# Shaping a nanobody against ribosomal protein S2

The target is 30S ribosomal protein S2, a component of the small ribosomal subunit; the sequence used may be just one domain.

Target sequence: MEAKFNRGDIVRILSNEVQPQYVGKIGRISKVYPSYSEKLGNSFVYRVNVGGKLLQGVACERDIELTNK

Starting nanobody: QVQLVESGGGLVQPGRSLRLSCAASGYFFNIYLMAWYRQAPGKQRELVASIFDDGSTNYADSVKGRFTISRDNGKNTVYLQMNSLKPEDTAVYYCNVNADDYWGQGTQVTVSS

In silico complex, binder last:
């Protein structure tokens, strides 16, 4: 199983419940973590940097989308 | 599955310190985020502090400067050093891994004269 996003990818933040002020902002994937839960099985989660600040939580695949900005 | 065991709670006077520990166990498990939450009677559980595998941290405003989170990645253990304790810090403290909805029994901290 391969991650949909890679370190260095530029993404737009589609949702963030903990820090909703970042929704719509552009960030960069700073780290990719393999993840497992009984509900979702194997997946990947992503650490995102926006303007030099690492966001408090991690993003799942549905929380972000690739962009060329 | 991760098994979480919190320890280090107790009854202390205001101004004193406590150190909480939580060991996370399980077979092969990628623990990228460890955290402490607390829940006082009649209140919602709230984030106290969190720490990522790279050592970056976040703190609730109410504990900044008084509490310090740390972790030992080799033991999958997270610690909370609580200094200058106040009565409003009284709560059950829970550790958490990867922001999952799995919780242990917690450890009671009571700050009272």
């Amino acid at each position: 199983m391969e991650a949909k996003f890679n370190r260095g990818d530029i993404v737009r933040i589609l949702s963030n419940e903990v820090q909703p002020q970042y929704v719509g902002k552009i960030g960069r994937i700073s780290k990719v973590y393999p993840s497992y839960s009984e509900k979702l099985g194997n997946s990947f989660v992503y650490r995102v940097n926006v303007g030099g600040k690492l966001l408090q939580g991690v993003a799942c695949e549905r929380d972000i989308e690739l962009t060329n900005k | 599955q991760v098994q979480l065991v919190e320890s280090g709670g107790g009854l202390v006077q205001p101004g004193r310190s406590l150190r909480l520990s939580c060991a996370a166990s399980g077979y092969f498990f990628n623990i990228y985020l460890m955290a402490w939450y607390r829940q006082a009677p009649g209140k919602q559980r709230e984030l106290v502090a969190s720490i990522f595998d790279d050592g970056s941290t976040n703190y609730a405003d109410s504990v900044k400067g008084r509490f310090t989170i740390s972790r030992d990645n080799g033991k999958n253990t997270v610690y909370l050093q609580m200094n200058s304790l106040k009565p409003e810090d009284t709560a059950v403290y829970y550790c958490n891994v990867n922001a999952d909805d799995y919780w242990g029994q917690g450890t009671q901290v009571t700050v009272s004269s």

The site spans target strand residues, including Lys31, Tyr33 to Ser37 and Arg47, and loop residues, including Glu38, Lys39 and Gln56 to Val58. Numbering runs sequentially along each chain, without an antibody scheme.

All structures and binding effects here are computed predictions, not laboratory measurements. Substitutions are always in the binder, and each variant is compared with the working design, the best so far.

## Variant 1

Before Phe28 to Thr (CDR1) and Asp53 to Glu (CDR2) go on the order sheet, are they expected to hurt binding?

Prediction: No, they are essentially neutral, and the starting design stays. Neither side chain at 28 holds a steady contact. Glu53 keeps aspartate's hydrogen bond and packing with target Tyr33 but loses the salt bridge to target Lys31, while binder Phe52 gains contact with that tyrosine.

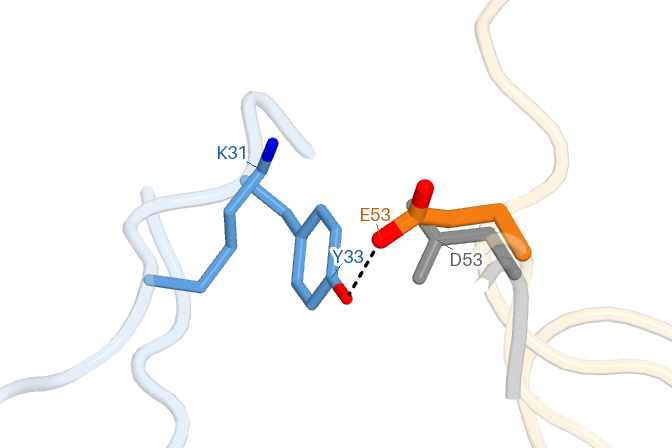
Asp53 to Glu beside target Lys31 and Tyr33, with the old side chain gray, the new one orange and target residues blue. Only one of the repeated predictions is pictured each time, with dashes for its possible hydrogen bonds; only those that persist from model to model count as bonds in the text.

## Variant 2

Are Phe52 to Leu and Ser56 to Thr, both in CDR2, deleterious to modelled binding?

Prediction: Yes, severely, and no reliable pose emerges. In the working design, Phe52 lies against target Arg47, Gln56, Gly57 and Val58, and Ser56 hydrogen-bonds to the arginine. Leucine may cover this surface less well than a flat ring, though threonine's added methyl could also interfere.

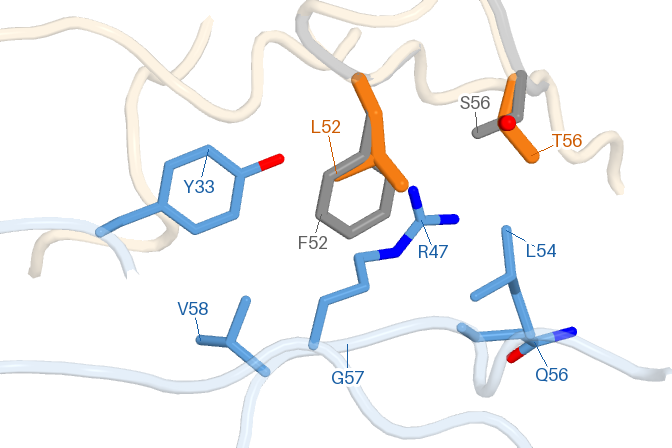
Phe52 to Leu and Ser56 to Thr, overlaid on the working pose near target Arg47 and Gln56 to Val58.

## Variant 3

Gain, loss or no change from Tyr27 to Ile and Tyr32 to Phe in CDR1?

Prediction: No real change, so neither is kept. Position 27 has no lasting contact either way. Phe32 rests on target Tyr33, Val45 and Val58 just as tyrosine does, suggesting that this largely nonpolar patch needs no hydroxyl.

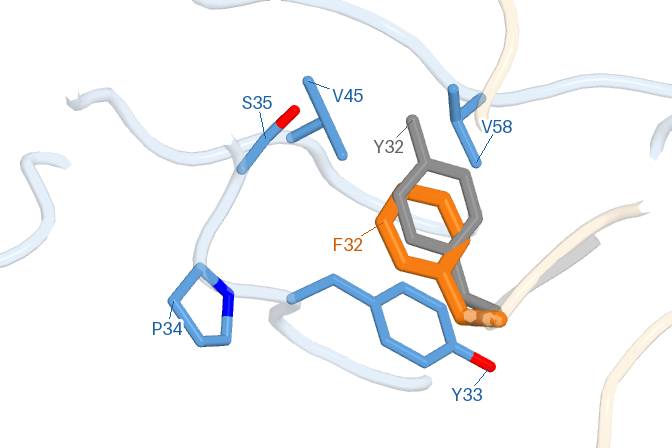
Tyr32 to Phe with target Tyr33, Val45 and Val58.

## Variant 4

Say whether Ala99 to Gln and Asp101 to Glu in CDR3 raise predicted binding.

Prediction: They don't; binding is about flat, and the working design stands. Neither original residue engages the target steadily. Gln99 reaches target Gly57 and Val58, hydrogen-bonding to the valine's backbone, and Glu101 forms a salt bridge with target Lys39. These added contacts leave the flat result unexplained.

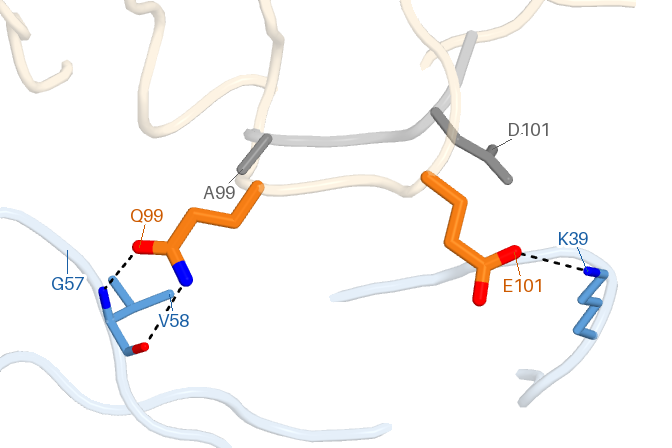
Ala99 to Gln and Asp101 to Glu with target Lys39, Gly57 and Val58.

## Variant 5

How do Asn30 to Val (CDR1), Asp53 to Trp and Asn58 to Tyr (both CDR2) change computed affinity?

Prediction: They probably lower it greatly, leaving the pose uncertain. Valine cannot make Asn30's side-chain hydrogen bond to the backbone of target Pro34. Tryptophan removes the charge paired with target Lys31, and tyrosine adds bulk where Asn58 meets target Gln56. Any of these could contribute.

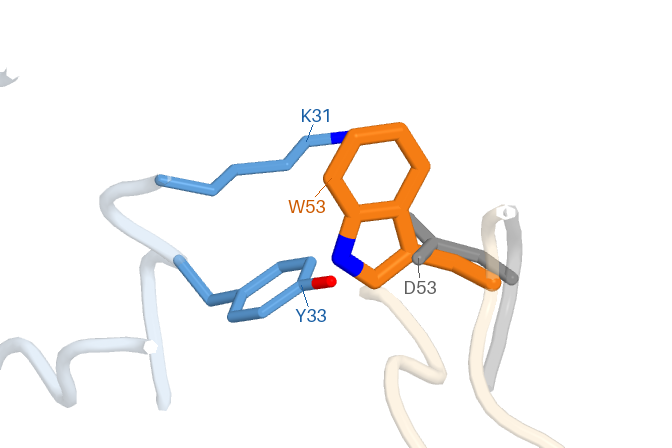
Asp53 to Trp, overlaid on the working pose beside target Lys31 and Tyr33.

## Variant 6

Verdict on Asp54 to Glu, Ser56 to Glu and Asn58 to Leu in CDR2?

Prediction: Strongly detrimental, with no dependable pose. Asp54 and Ser56 hold target Arg47 through a salt bridge and a hydrogen bond, while Asn58 touches target Gln56. Glutamates complement arginine's charge but may be too long here; leucine's share is unknown.

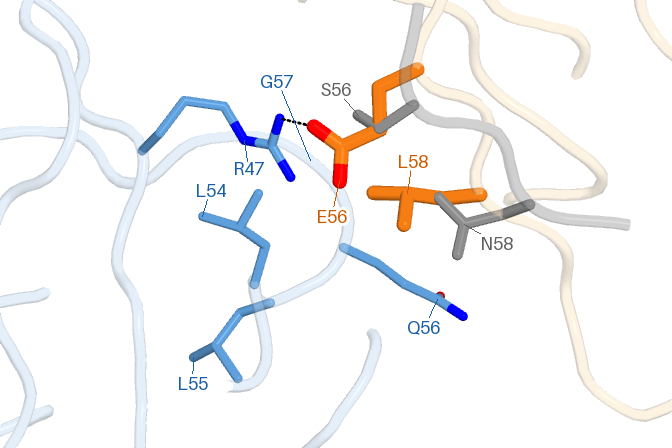
Asn58 to Leu and Ser56 to Glu near target Arg47 and Gln56.

## Variant 7

Before ordering Phe29 to Gly, Asn30 to Asp and Tyr32 to Phe in CDR1, should we expect them to hurt binding?

Prediction: Yes, binding suffers, and the pose becomes unreliable. Phe32 keeps its contacts in variant 3, and Phe29 has no steady ones to lose. Aspartate lacks the amide with which Asn30 can donate a hydrogen bond to target Pro34's backbone, a plausible but unisolated cause.

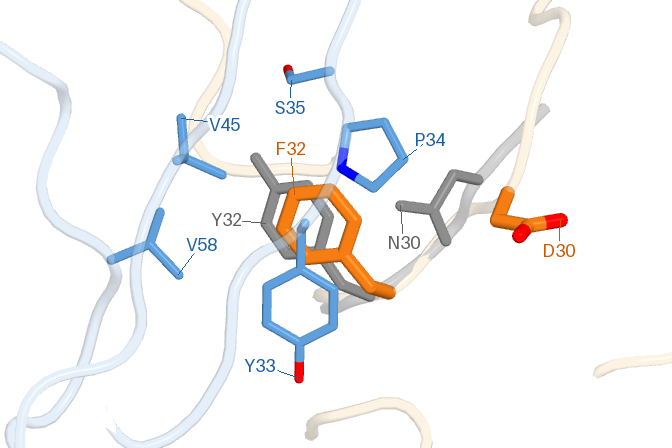
Tyr32 to Phe and Asn30 to Asp near target Tyr33, Pro34, Val45 and Val58.

## Variant 8

Are Tyr32 to Trp (CDR1) and Asp53 to Arg (CDR2) deleterious in the model?

Prediction: Yes, highly deleterious, and the binder cannot be placed confidently. Tryptophan may crowd the patch of target Tyr33, Val45 and Val58 that accommodates a single ring. Arginine puts a positive charge where Asp53 pairs with target Lys31, inviting repulsion.

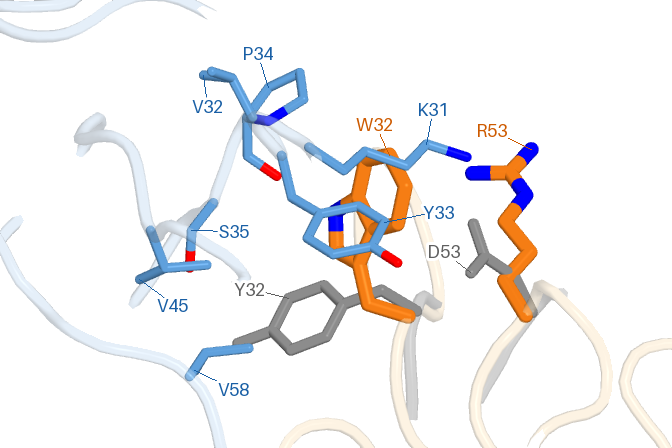
Tyr32 to Trp and Asp53 to Arg, overlaid on the working pose near target Lys31, Tyr33, Val45 and Val58.

## Variant 9

Gain, loss or no change from Phe52 to Trp and Asp53 to Glu in CDR2?

Prediction: A large loss, without a trustworthy pose. Glu53 is tolerated in variant 1, so suspicion falls on tryptophan. Its double ring may not fit where Phe52 sits against target Arg47 and Gln56 to Val58.

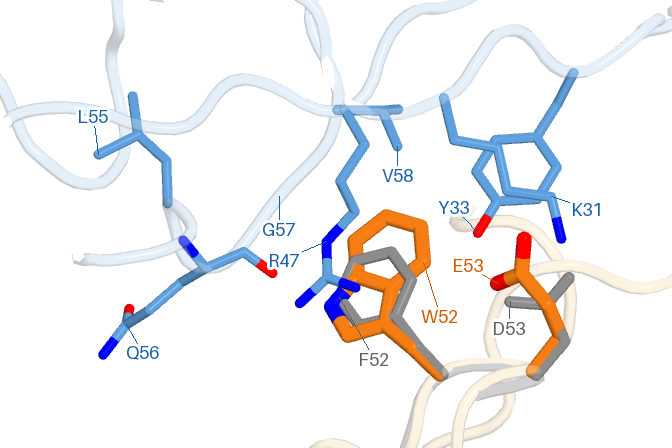
Phe52 to Trp and Asp53 to Glu, overlaid on the working pose near target Lys31, Tyr33, Arg47 and Val58.

## Variant 10

Say whether Phe52 to Gln and Ser56 to Tyr in CDR2 raise modelled binding.

Prediction: They don't; they lower it sharply, and no convincing pose remains. Glutamine replaces the ring covering target Gly57 and Val58 with a flexible polar chain. Tyrosine is far larger than the serine bonded to target Arg47. Either could be responsible.

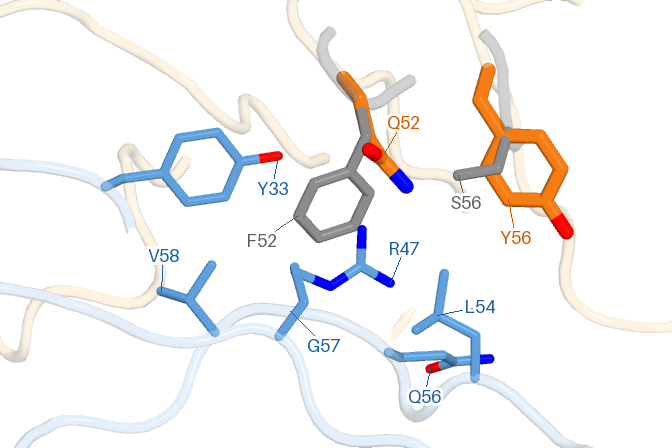
Phe52 to Gln and Ser56 to Tyr near target Arg47 and Gln56 to Val58.

## Variant 11

How do Phe29 to Val and Met34 to Leu in CDR1 change predicted affinity?

Prediction: They probably lower it, and the pose is doubtful. Neither original residue touches the target consistently, so contacts offer no explanation. A change in the loop's shape or internal support is possible.

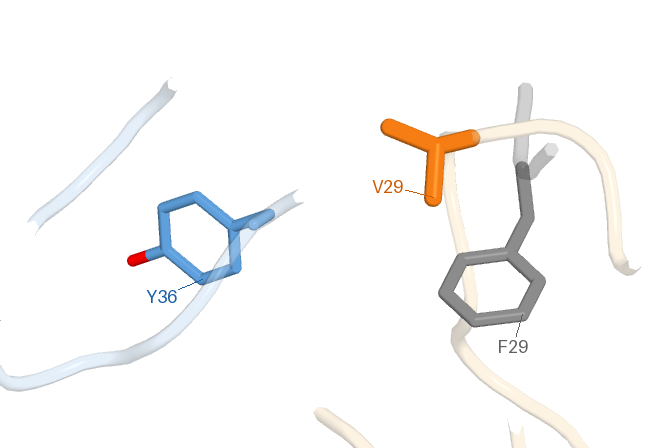
Phe29 to Val near target Tyr36.

## Variant 12

Verdict on Tyr32 to Phe (CDR1) with Ala99 to Gln and Asp100 to Leu (CDR3)?

Prediction: Beneficial, and all three enter the working design. Phe32 preserves tyrosine's packing. Where alanine and aspartate had no steady contacts, Gln99 hydrogen-bonds to target Val58's backbone and Leu100 packs against target Ser37. Binder Tyr102 gains a hydrogen bond to target Glu38's backbone, and binder Tyr27 meets target Tyr36.

Phe32 and Gln99 each appear in earlier neutral variants, so leucine may be the difference, but the combination could matter too.

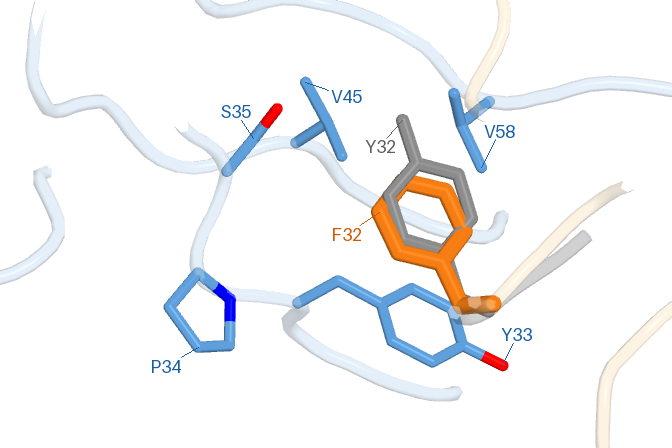
Tyr32 to Phe with target Tyr33, Pro34, Ser35, Val45 and Val58.

## Variant 13

Before Asp53 to Glu and Asn58 to Asp in CDR2 are ordered, are they expected to hurt binding?

Prediction: No, they help, and both are carried forward. Glu53 retains the salt bridge to target Lys31 and both interactions with target Tyr33. Asp58 touches target Gln56 as asparagine did, while binder Tyr27 and Phe52 each lose a contact. The contacts don't explain the gain, though extra negative charge may suit the region around target Arg47.

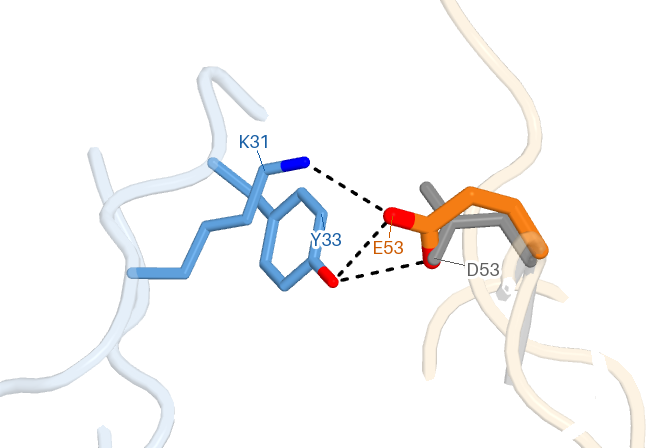
Asp53 to Glu with target Lys31 and Tyr33.

## Variant 14

Are Phe29 to Asp (CDR1) and Leu100 to Phe (CDR3) deleterious to computed binding?

Prediction: Yes, deleterious, so both are dropped. Phe29 by now rests on target Tyr36, a contact aspartate lacks. Phe100 packs against that tyrosine, whereas leucine only grazes target Ser35 to Ser37. The new charge at 29 or the bulk at 100 may be unfavorable; the two effects cannot be separated.

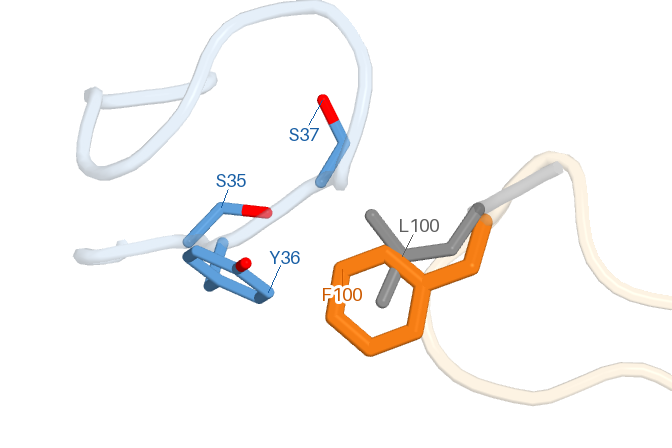
Leu100 to Phe with target Ser35, Tyr36 and Ser37.

## Variant 15

Gain, loss or no change from Phe52 to Leu (CDR2) with Gln99 to Pro and Asp101 to His (CDR3)?

Prediction: A heavy loss, with the pose unresolved. Leucine removes the ring lying on target Tyr33, Arg47, Gly57 and Val58. Proline cannot reproduce Gln99's hydrogen bond to target Val58, and histidine gives up the salt bridge Asp101 now makes with target Lys39. No single cause stands out.

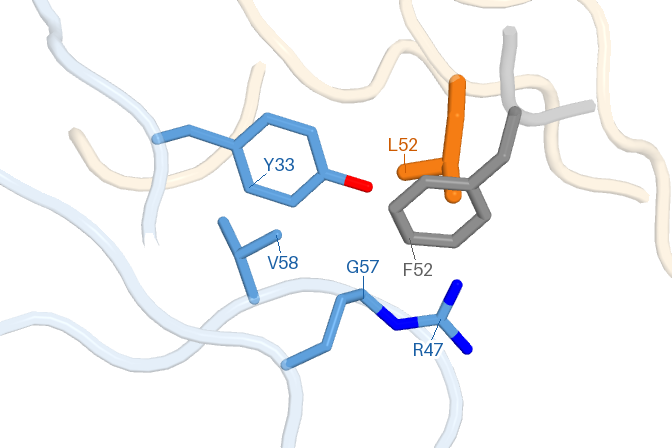
Phe52 to Leu near target Tyr33, Arg47, Gly57 and Val58.

## Variant 16

Say whether Phe29 to Gly (CDR1) and Asp101 to Glu (CDR3) raise predicted binding.

Prediction: They do, and both join the working design. Gly29 only brushes target Tyr36, so phenylalanine's packing there appears dispensable. Glu101 trades aspartate's salt bridge and backbone hydrogen bond with target Lys39 for packing on that lysine and a hydrogen bond to target Ser37. Its longer reach may help, as may glycine's flexibility.

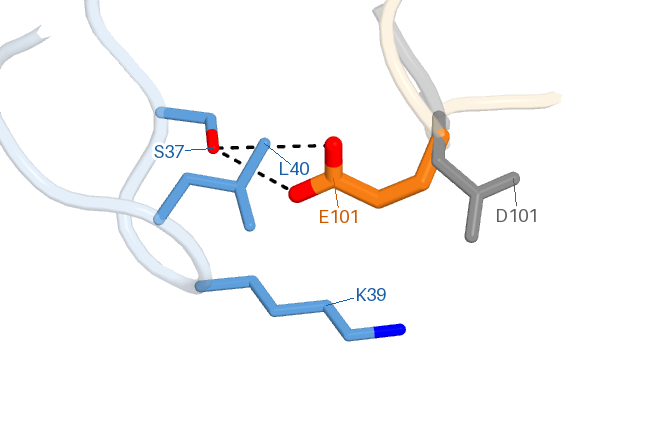
Asp101 to Glu with target Ser37, Lys39 and Leu40.

## Variant 17

How do Phe52 to Leu (CDR2), Leu100 to Asp and Tyr102 to Trp (both CDR3) change modelled affinity?

Prediction: They probably lower it steeply, and no firm pose is found. Leucine again displaces the central Phe52 ring. The other substitutions alter both residues packed against target Ser37, including the tyrosine bonded to target Glu38's backbone, so the damage may be shared.

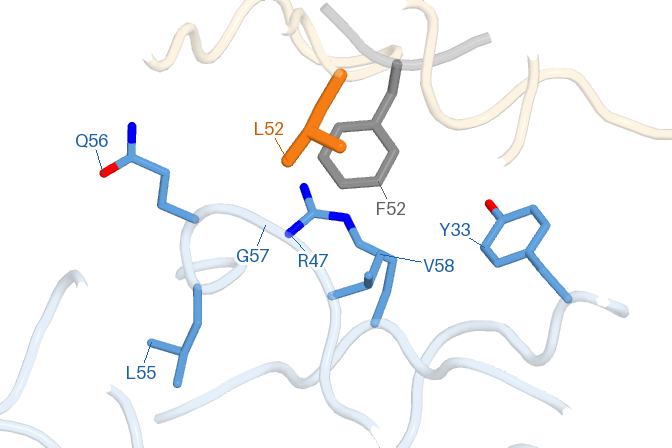
Phe52 to Leu near target Tyr33, Arg47 and Leu55 to Val58.

## Variant 18

Verdict on Leu100 to Tyr and Tyr102 to Asn in CDR3?

Prediction: Strongly detrimental, so neither is kept. Tyr100 exchanges leucine's contact with target Ser37 for packing on target Tyr36 and a hydrogen bond to its backbone. Asn102 loses tyrosine's hold on target Ser37 and Glu38. Binder Gln1 picks up a hydrogen bond to that glutamate, but this apparently does not compensate.

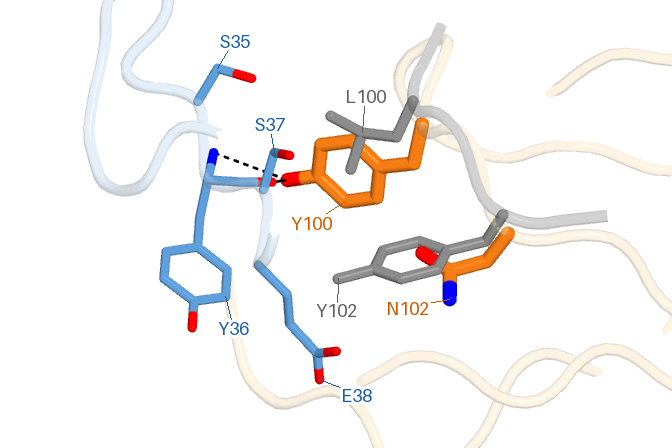
Leu100 to Tyr and Tyr102 to Asn with target Ser35 to Glu38.

## What the predictions favor

The best design is variant 16, predicted to bind far better than the start and with a confidently modelled interface. It carries Gly29, Phe32, Glu53, Asp58, Gln99, Leu100 and Glu101.

Final nanobody: QVQLVESGGGLVQPGRSLRLSCAASGYFGNIFLMAWYRQAPGKQRELVASIFEDGSTDYADSVKGRFTISRDNGKNTVYLQMNSLKPEDTAVYYCNVNQLEYWGQGTQVTVSS

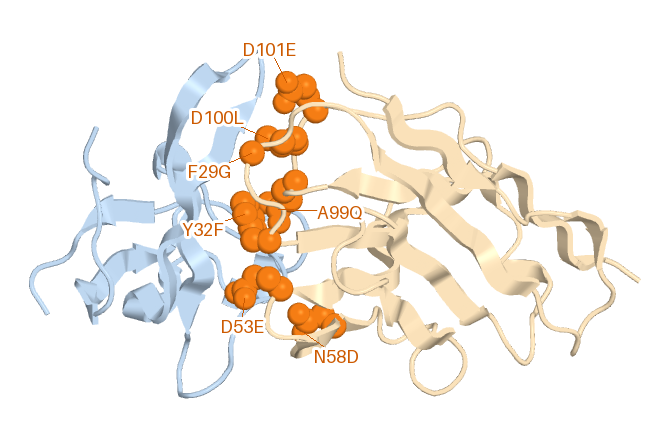
The final complex, with the target pale blue, the binder pale orange and side chains that differ from the start as orange spheres.

The predictions favor single aromatic rings at binder positions 32 and 52, covering target Tyr33, Val45, Val58 and their neighbors. Around these, they favor an acid at 53 for target Lys31, short Asp54 and Ser56 for target Arg47, and Asp58 beside target Gln56. In CDR3, Gln99 reaches target Val58's backbone, while Leu100, Glu101 and Tyr102 engage target Ser37 to Lys39.

Because substitutions come in groups, the cautions are inferences. The clearest is to keep Phe52, since every variant replacing it is predicted to bind far worse. The predictions also discourage replacing Asn30 or Tyr102, tryptophan at 32, positive or bulky residues at 53, larger side chains at 56 and aromatic rings at 100.